Changing a nanobody against a BrnT family toxin

The target is a BrnT family toxin from Pseudomonadota, the toxin component of a bacterial toxin-antitoxin pair. The site is a largely hydrophobic stretch of strands, bordered by loops and a helix and dotted with charged residues.

Target sequence: MRVHFDPAKNERNVRNRGLSFELAAEFDFETALVYVDERRDYGETRYVALGLLDGRLHVLCFTEASDGIRVISFRKANSREVSRYAKVESSR

Starting nanobody (VHH) sequence: EVQLLESGGGLVQPGGSLRLSCAASGFDIRSYSMSWVRQAPGKGPEWVSGIVPGIGSTYYADSVKGRFTISRDNSKNTLYLQMNSLRAEDTAVYYCARAYGGGVRGGFDYRGQGTLVTVSS

Predicted starting complex, target first:
């Protein structure tokens, strides 16, 4: 799986959050909650994934690419998102 | 209303093949992680396989890797499980499930009524 992104966006994310978009290649999609982002018409299908990176819950927004994904945004999950994820995990 | 309808189960000899289908309505299967889960008589549910939207990655339980293939046909809004090299321990009711967090292996908010697969000589 290849990870594509806007280099300027990635540089800003590294500077502001210490989080390279390249790390999306290590993101745990198998256990992630993934859904379509329907908040706006973006002119393309955007997905939101709530899942683990190095044992910490993160939110990855991405689109499809022919050989992988294009990362739009990548950040740590907030407390509401952690609670949402934990609630689903406990129900299994 | 969300509905999932499994079909394609039946009696098959060891080493045989079956293809299960899951017709979805009320939602677009491209938008959700989807899974197959099975439950053998007298046992708890066991996750079998899943497919993640967007990236299209597929995942399998170790017990079925190399023998089962999950796929979907988006034009028919249908999920499939191709089962090859079937064994007696694959005997179970198979359910199609829409995952709700925790990924393809996590919890689910909807599942169908199931389709019975019996592997017996």
């Amino acid at each position: 799986m290849r990870v594509h992104f806007d280099p300027a966006k990635n540089e800003r994310n590294v500077r502001n959050r210490g989080l390279s978009f390249e790390l999306a290649a290590e993101f745990d999609f198998e256990t992630a909650l993934v859904y379509v982002d329907e908040r706006r018409d973006y002119g393309e299908t955007r997905y939101v994934a709530l899942g683990l990176l190095d044992g910490r819950l993160h939110v990855l927004c991405f689109t499809e690419a022919s050989d992988g994904i294009r990362v739009i945004s990548f950040r740590k999950a907030n407390s509401r998102e952690v609670s949402r994820y934990a609630k689903v995990e406990s129900s299994r | 209303e969300v509905q999932l309808l499994e079909s394609g189960g039946g009696l098959v000899q060891p080493g045989g093949s079956l293809r299960l289908s899951c017709a979805a309505s009320g939602f677009d299967i491209r938008s959700y992680s989807m899974s197959w889960v099975r439950q053998a008589p007298g046992k708890g549910p066991e996750w079998v396989s899943g497919i993640v939207p967007g990236i299209g990655s597929t995942y399998y339980a170790d017990s079925v890797k190399g023998r089962f293939t999950i796929s979907r046909d988006n034009s028919k809004n249908t999920l499939y499980l191709q089962m090859n090299s079937l064994r007696a321990e694959d005997t179970a009711v198979y359910y199609c499930a829409r995952a709700y967090g925790g990924g393809v292996r996590g919890g689910f908010d909807y599942r169908g009524q199931g389709t019975l697969v019996t592997v017996s000589s």

Numbering runs sequentially along each chain and follows no antibody scheme. The structures, and whether each change strengthens or weakens binding, are computed and have not been confirmed by measurement. Each variant is built on the running best, initially the starting nanobody, and compared with it.

Variant 1 is Y59W/Y100R/V104F. Binder Y59, in CDR2, rests against target E30. In CDR3, Y100 grazes target L33, R84 and V88, and V104 grazes target E30 and A32. Do these changes make a weaker binder?

Result: Yes, weaker in the prediction, so the starting design stays. No reliable bound structure emerges, and the loss cannot be assigned to any one change.

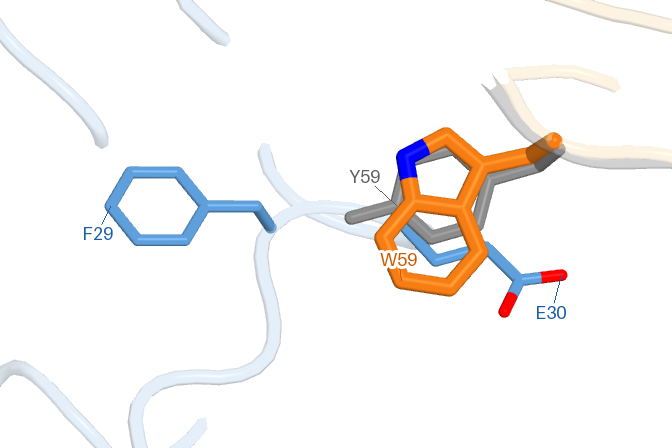
Y59W overlaid on the earlier pose near target F29 and E30, with the old side chain gray, the new one orange and target residues blue. Throughout, dashed lines are the polar contacts of just the one model drawn; the text goes by what most predictions agree on, which may be fewer bonds.

Variant 2 is P53L, in CDR2, where the proline lies against target V34 and Y47. Is it expected to increase affinity?

Result: Yes, an increase is expected, and P53L is carried forward. Leucine keeps both contacts and adds target Y35, although binder V52 leaves target V34. Longer hydrophobic reach may help, as may freeing the backbone from proline's ring.

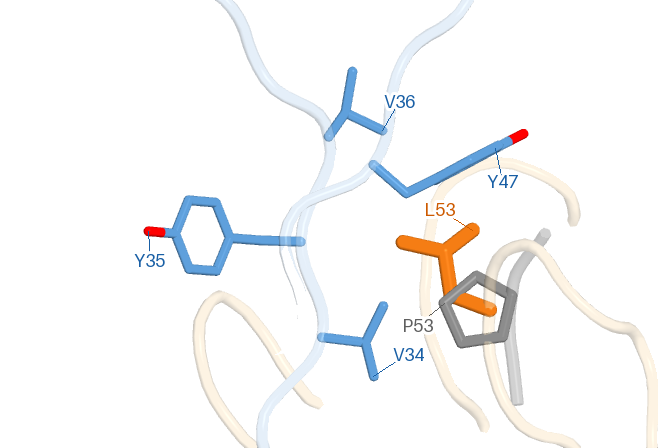
P53L with target V34, Y35, V36 and Y47.

Variant 3 is S31F/I55V. Binder S31, in CDR1, only brushes target V36, while I55, in CDR2, sits against target F29 and F62. Would the pair likely compromise the binder's hold?

Result: Unlikely; the hold is predicted to tighten, and both changes are kept. F31 covers target V36 and T45, and V55 retains its predecessor's partners and adds target I69. The ring plausibly buries surface that serine cannot reach, but neither change is tested alone.

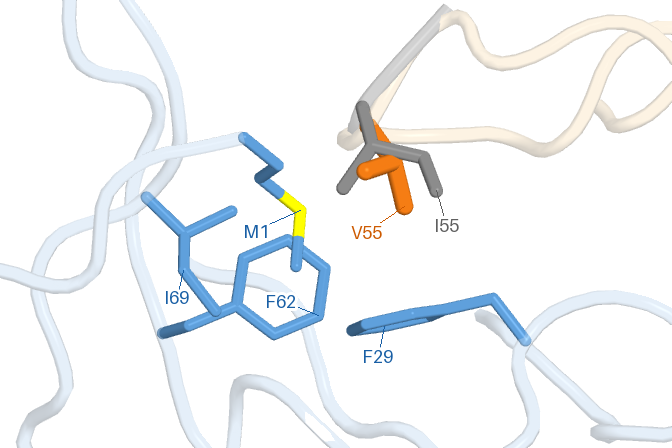
I55V with target M1, F29, F62 and I69.

Variant 4 is L53A/R105Y. Binder L53 contacts target V34, Y35 and Y47. R105, in CDR3, forms a salt bridge with target E30 but lies near the positive target R92. Would dropping this variant mean missing a better binder?

Result: Yes, it is predicted to bind better and becomes the running best. Y105 hydrogen-bonds to target E30 and lies against E30, T31 and R92. A53 keeps only target V34, while binder F31 gains target Y47. Tyrosine may engage the glutamate without repelling the nearby arginine, though its share of the gain is unknown.

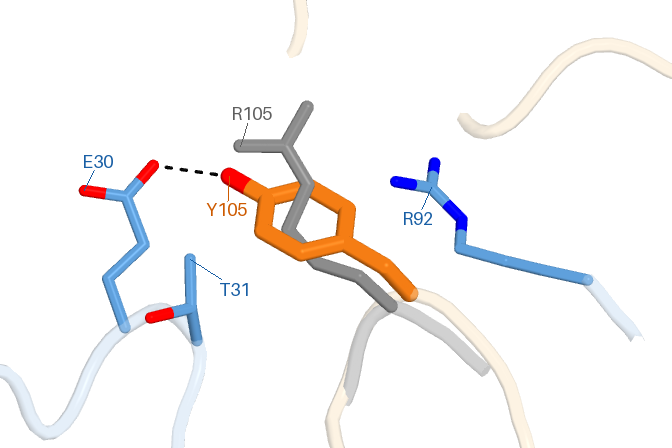
R105Y with target E30, T31 and R92.

Variant 5 is Y59K/G103W/V104K. Binder Y59 leans on target E30. In CDR3, G103 lightly touches target A32 and L33, and V104 skims target E30. Does the combination help, hurt or make no difference?

Result: It hurts predicted binding badly and is discarded. No dependable complex is found. Tryptophan may be too bulky where glycine runs close to the target, but either lysine could also be responsible.

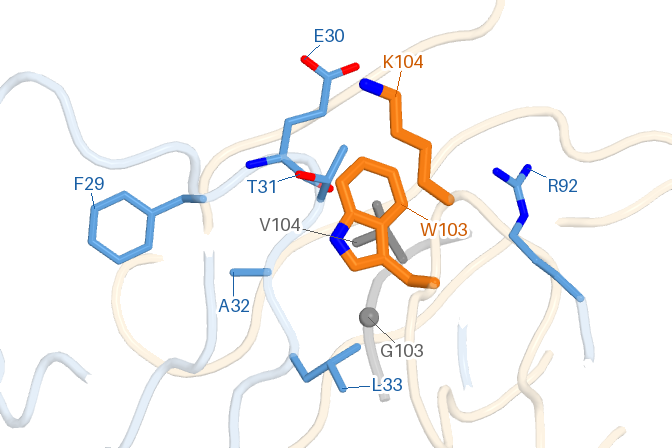
G103W and V104K overlaid on the earlier pose, with target F29 through L33 and R92.

Variant 6 is F31I/G103D. Binder F31 covers target V36, T45 and Y47, and G103 just reaches target A32 and L33. Does this pair weaken binding?

Result: Yes, predicted binding is far weaker, with no trustworthy pose, and neither change is kept. Losing the ring or putting a charge beside nonpolar residues could each explain it. Both variants that replace G103 fare badly, which suggests, without proving, that glycine matters there.

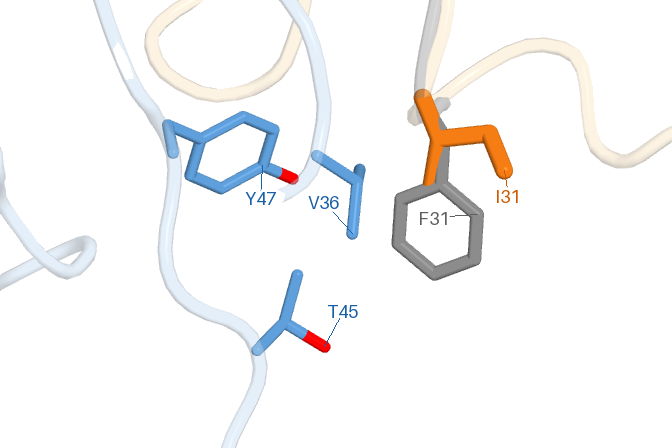
F31I overlaid on the earlier pose, with target V36, T45 and Y47.

Variant 7 is G101F, in CDR3, where the glycine has faint contact with target L33, Y35 and V88. Is higher affinity expected?

Result: No; little change is expected, and the running best stays. F101 settles against target Y35, but the added contact may only offset the cost of fitting a large residue into the loop.

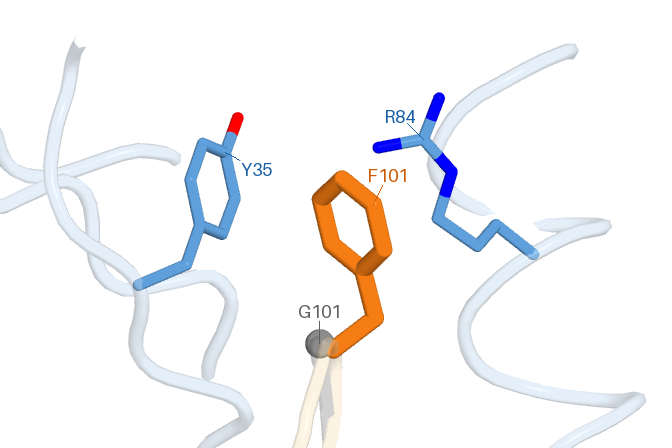
G101F with target Y35 and R84.

Variant 8 is Y100R. In the running best, this CDR3 tyrosine has no consistent target contact. Would the change likely loosen the hold?

Result: Yes, the predicted hold loosens greatly, so tyrosine stays. R100 merely grazes target S91. The contacts do not explain the loss; perhaps tyrosine helps shape CDR3.

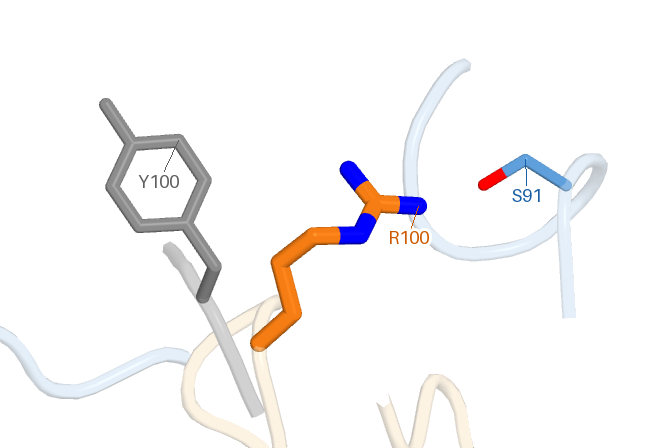
Y100R with target S91.

Variant 9 is M34T/G56D/G101F. Binder M34, in CDR1, and G56, in CDR2, make no lasting contact with the target, while G101 brushes target L33, Y35 and V88. Would leaving this variant out mean missing a better binder?

Result: Yes, predicted binding improves, and all three changes are carried forward. F101 lies against target Y35 and R84. Binder V55 gains contact with target F62 in this comparison, while A53 eases off target V34. Since G101F alone makes little difference, T34, D56 or both seem to matter. Neither has a steady target contact, so they may act by repositioning the loops.

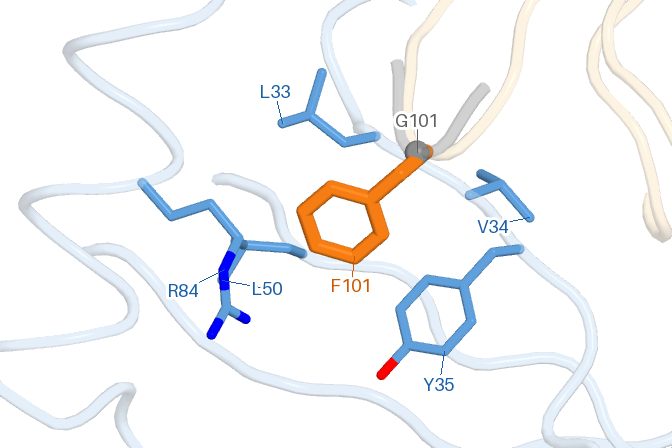
G101F with target L33, V34, Y35, L50 and R84.

Variant 10 is R30Y/G54F. Binder R30, in CDR1, forms a salt bridge with target E64, and G54, in CDR2, skims target Y47, F62 and E64. Is the pair helpful, harmful or neutral?

Result: Very harmful in the prediction, and it is set aside. No convincing pose remains. Tyrosine cannot keep the salt bridge, and phenylalanine may crowd the space around the glycine; either could account for the loss.

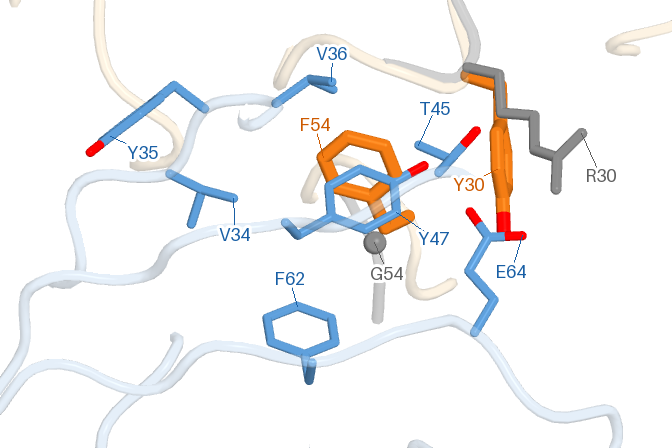
G54F and R30Y overlaid on the earlier pose, with target residues including Y47, F62 and E64.

Variant 11 is Y100R again, now beside binder F101. Y100 still has no regular partner on the target. Does the change make a weaker binder in this setting?

Result: Yes, far weaker as modelled, and Y100 remains. This time the binder cannot be placed reliably. An indirect role for the tyrosine is again plausible.

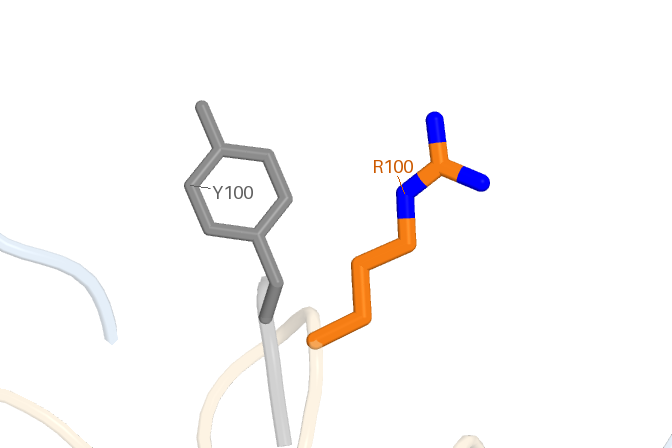
Y100R overlaid on the earlier pose, with no target residue near enough to draw.

Variant 12 is A53P/S57M/Y105R. In CDR2, A53 lightly touches target V34, Y47 and F62, and S57 grazes target F29. Binder Y105 hydrogen-bonds to target E30 and rests against E30 and R92. Is affinity expected to rise?

Result: No; a decrease is expected, and the running best stands. P53 contacts target V34 and Y47, M57 meets target F29, R105 forms a salt bridge with target E30, and binder V52 regains target V34. These added contacts do not explain the decline. Proline's stiffness or the loss of tyrosine may outweigh them.

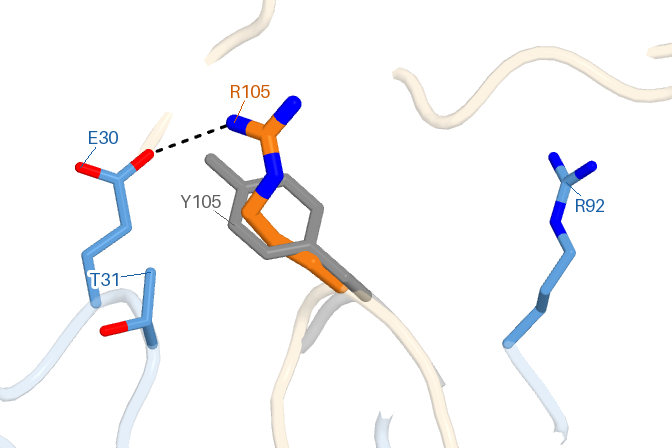
Y105R with target E30, T31 and R92.

Variant 13 is G54V/F101L. Binder G54 sits just within reach of target Y47, F62 and E64, and F101 presses on target Y35 and R84. Would these changes likely compromise the hold?

Result: Yes, severely in the prediction, and neither is kept. There is no reliable complex to inspect. Branched valine may not fit where glycine does, or leucine may be a poor substitute for the flat ring.

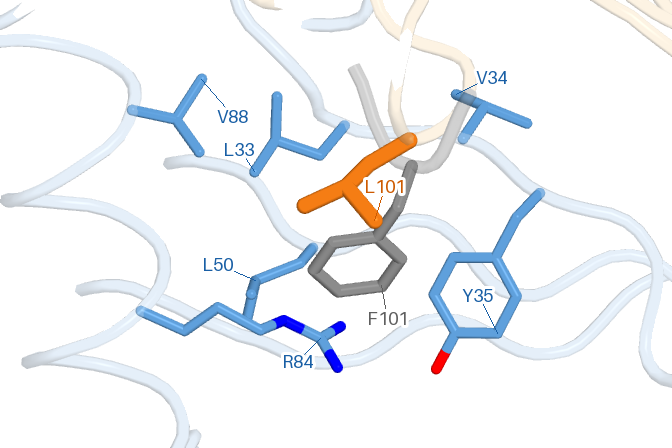
F101L with target L33, V34, Y35, L50, R84 and V88.

Variant 14 is S57M/Y100R/Y105R. Binder S57 brushes target F29, Y100 has no steady partner, and Y105 contacts target E30 and R92, hydrogen-bonding to the former. Would dropping this variant forfeit a better binder?

Result: No, predicted binding is about the same, and the running best stays. M57 contacts target M1 and F29. R100 forms a salt bridge with target E38, and R105 forms one with target E30, although near the like-charged R92. Binder V52, V55 and Y59 gain target V34, I69 and F29 respectively, while F31 loses target Y47 and F101 loses target R84. The bridge to E38 may help explain why Y100R is tolerated here.

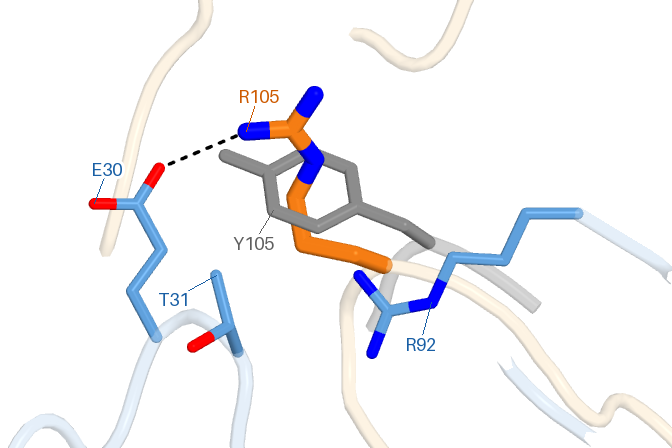
Y105R beside target E30, T31 and R92.

Variant 15 is R30F, at the CDR1 arginine that pairs with target E64. Does it help, hurt or leave binding alone?

Result: It sharply hurts predicted binding, leaving no dependable pose, so R30 stays. This single change shows the arginine's value, probably because a neutral ring cannot replace its salt bridge.

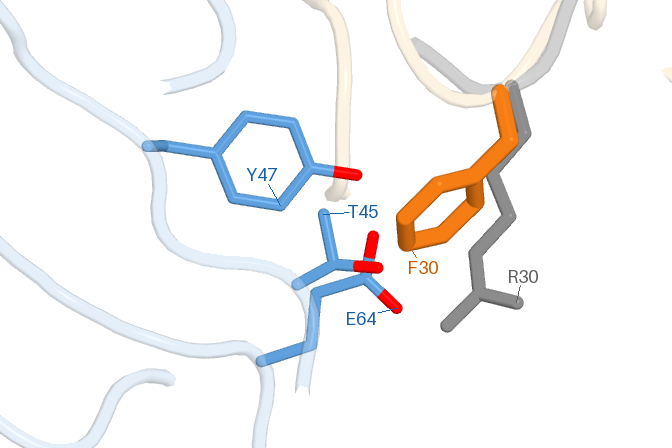
R30F overlaid on the earlier pose, with target T45, Y47 and E64.

Variant 16 is G107R, in CDR3, where the glycine grazes target V88. Does it make a weaker binder?

Result: Yes, a far weaker one by prediction, and it is not kept. R107 only brushes target S91. Binder V52 gains target V34, but binder D56 comes close to the similarly negative target E64. The large side chain may shift the binder into a less favorable position.

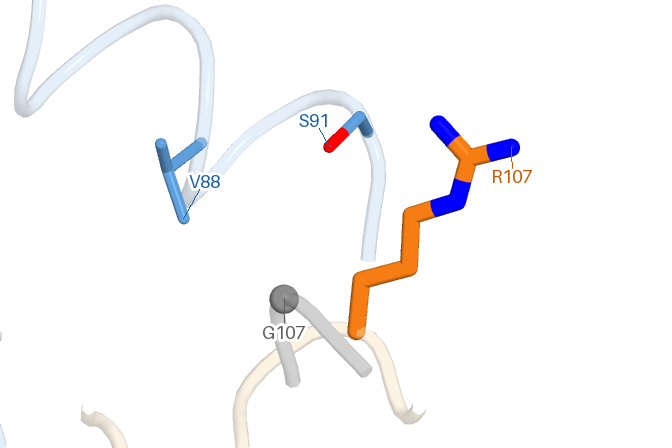
G107R with target V88 and S91.

The overall best is variant 9, which carries S31F/M34T/P53A/I55V/G56D/G101F/R105Y relative to the start. It is predicted to bind far better than the starting nanobody, and its interface is modelled with confidence.

Final sequence: EVQLLESGGGLVQPGGSLRLSCAASGFDIRFYSTSWVRQAPGKGPEWVSGIVAGVDSTYYADSVKGRFTISRDNSKNTLYLQMNSLRAEDTAVYYCARAYFGGVYGGFDYRGQGTLVTVSS

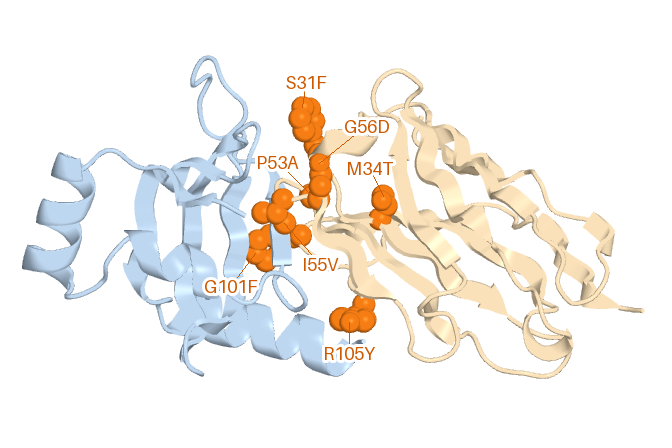
The final complex, with the target pale blue, the binder pale orange and side chains that differ from the start as orange spheres.

Against this target, the predictions favor hydrophobic cover from all three CDRs. Aromatic binder F31 covers target V36, T45 and Y47. Compact V55 meets target M1, F29 and F62, with binder V52 also on F29. F101 lies on target Y35 and R84, though it brings a gain only alongside M34T/G56D, and neighboring binder G102 makes a backbone hydrogen bond with target V34.

At the charged spots, they favor arginine at binder position 30 opposite target E64, and tyrosine at 105, which can hydrogen-bond to target E30 without repelling target R92. Binder Y59 also rests on E30.

The predictions argue against aromatic replacements for binder R30, against G107R, and against Y100R on its own. They also favor keeping glycine at binder positions 54 and 103, although larger residues there are tested only together with other changes.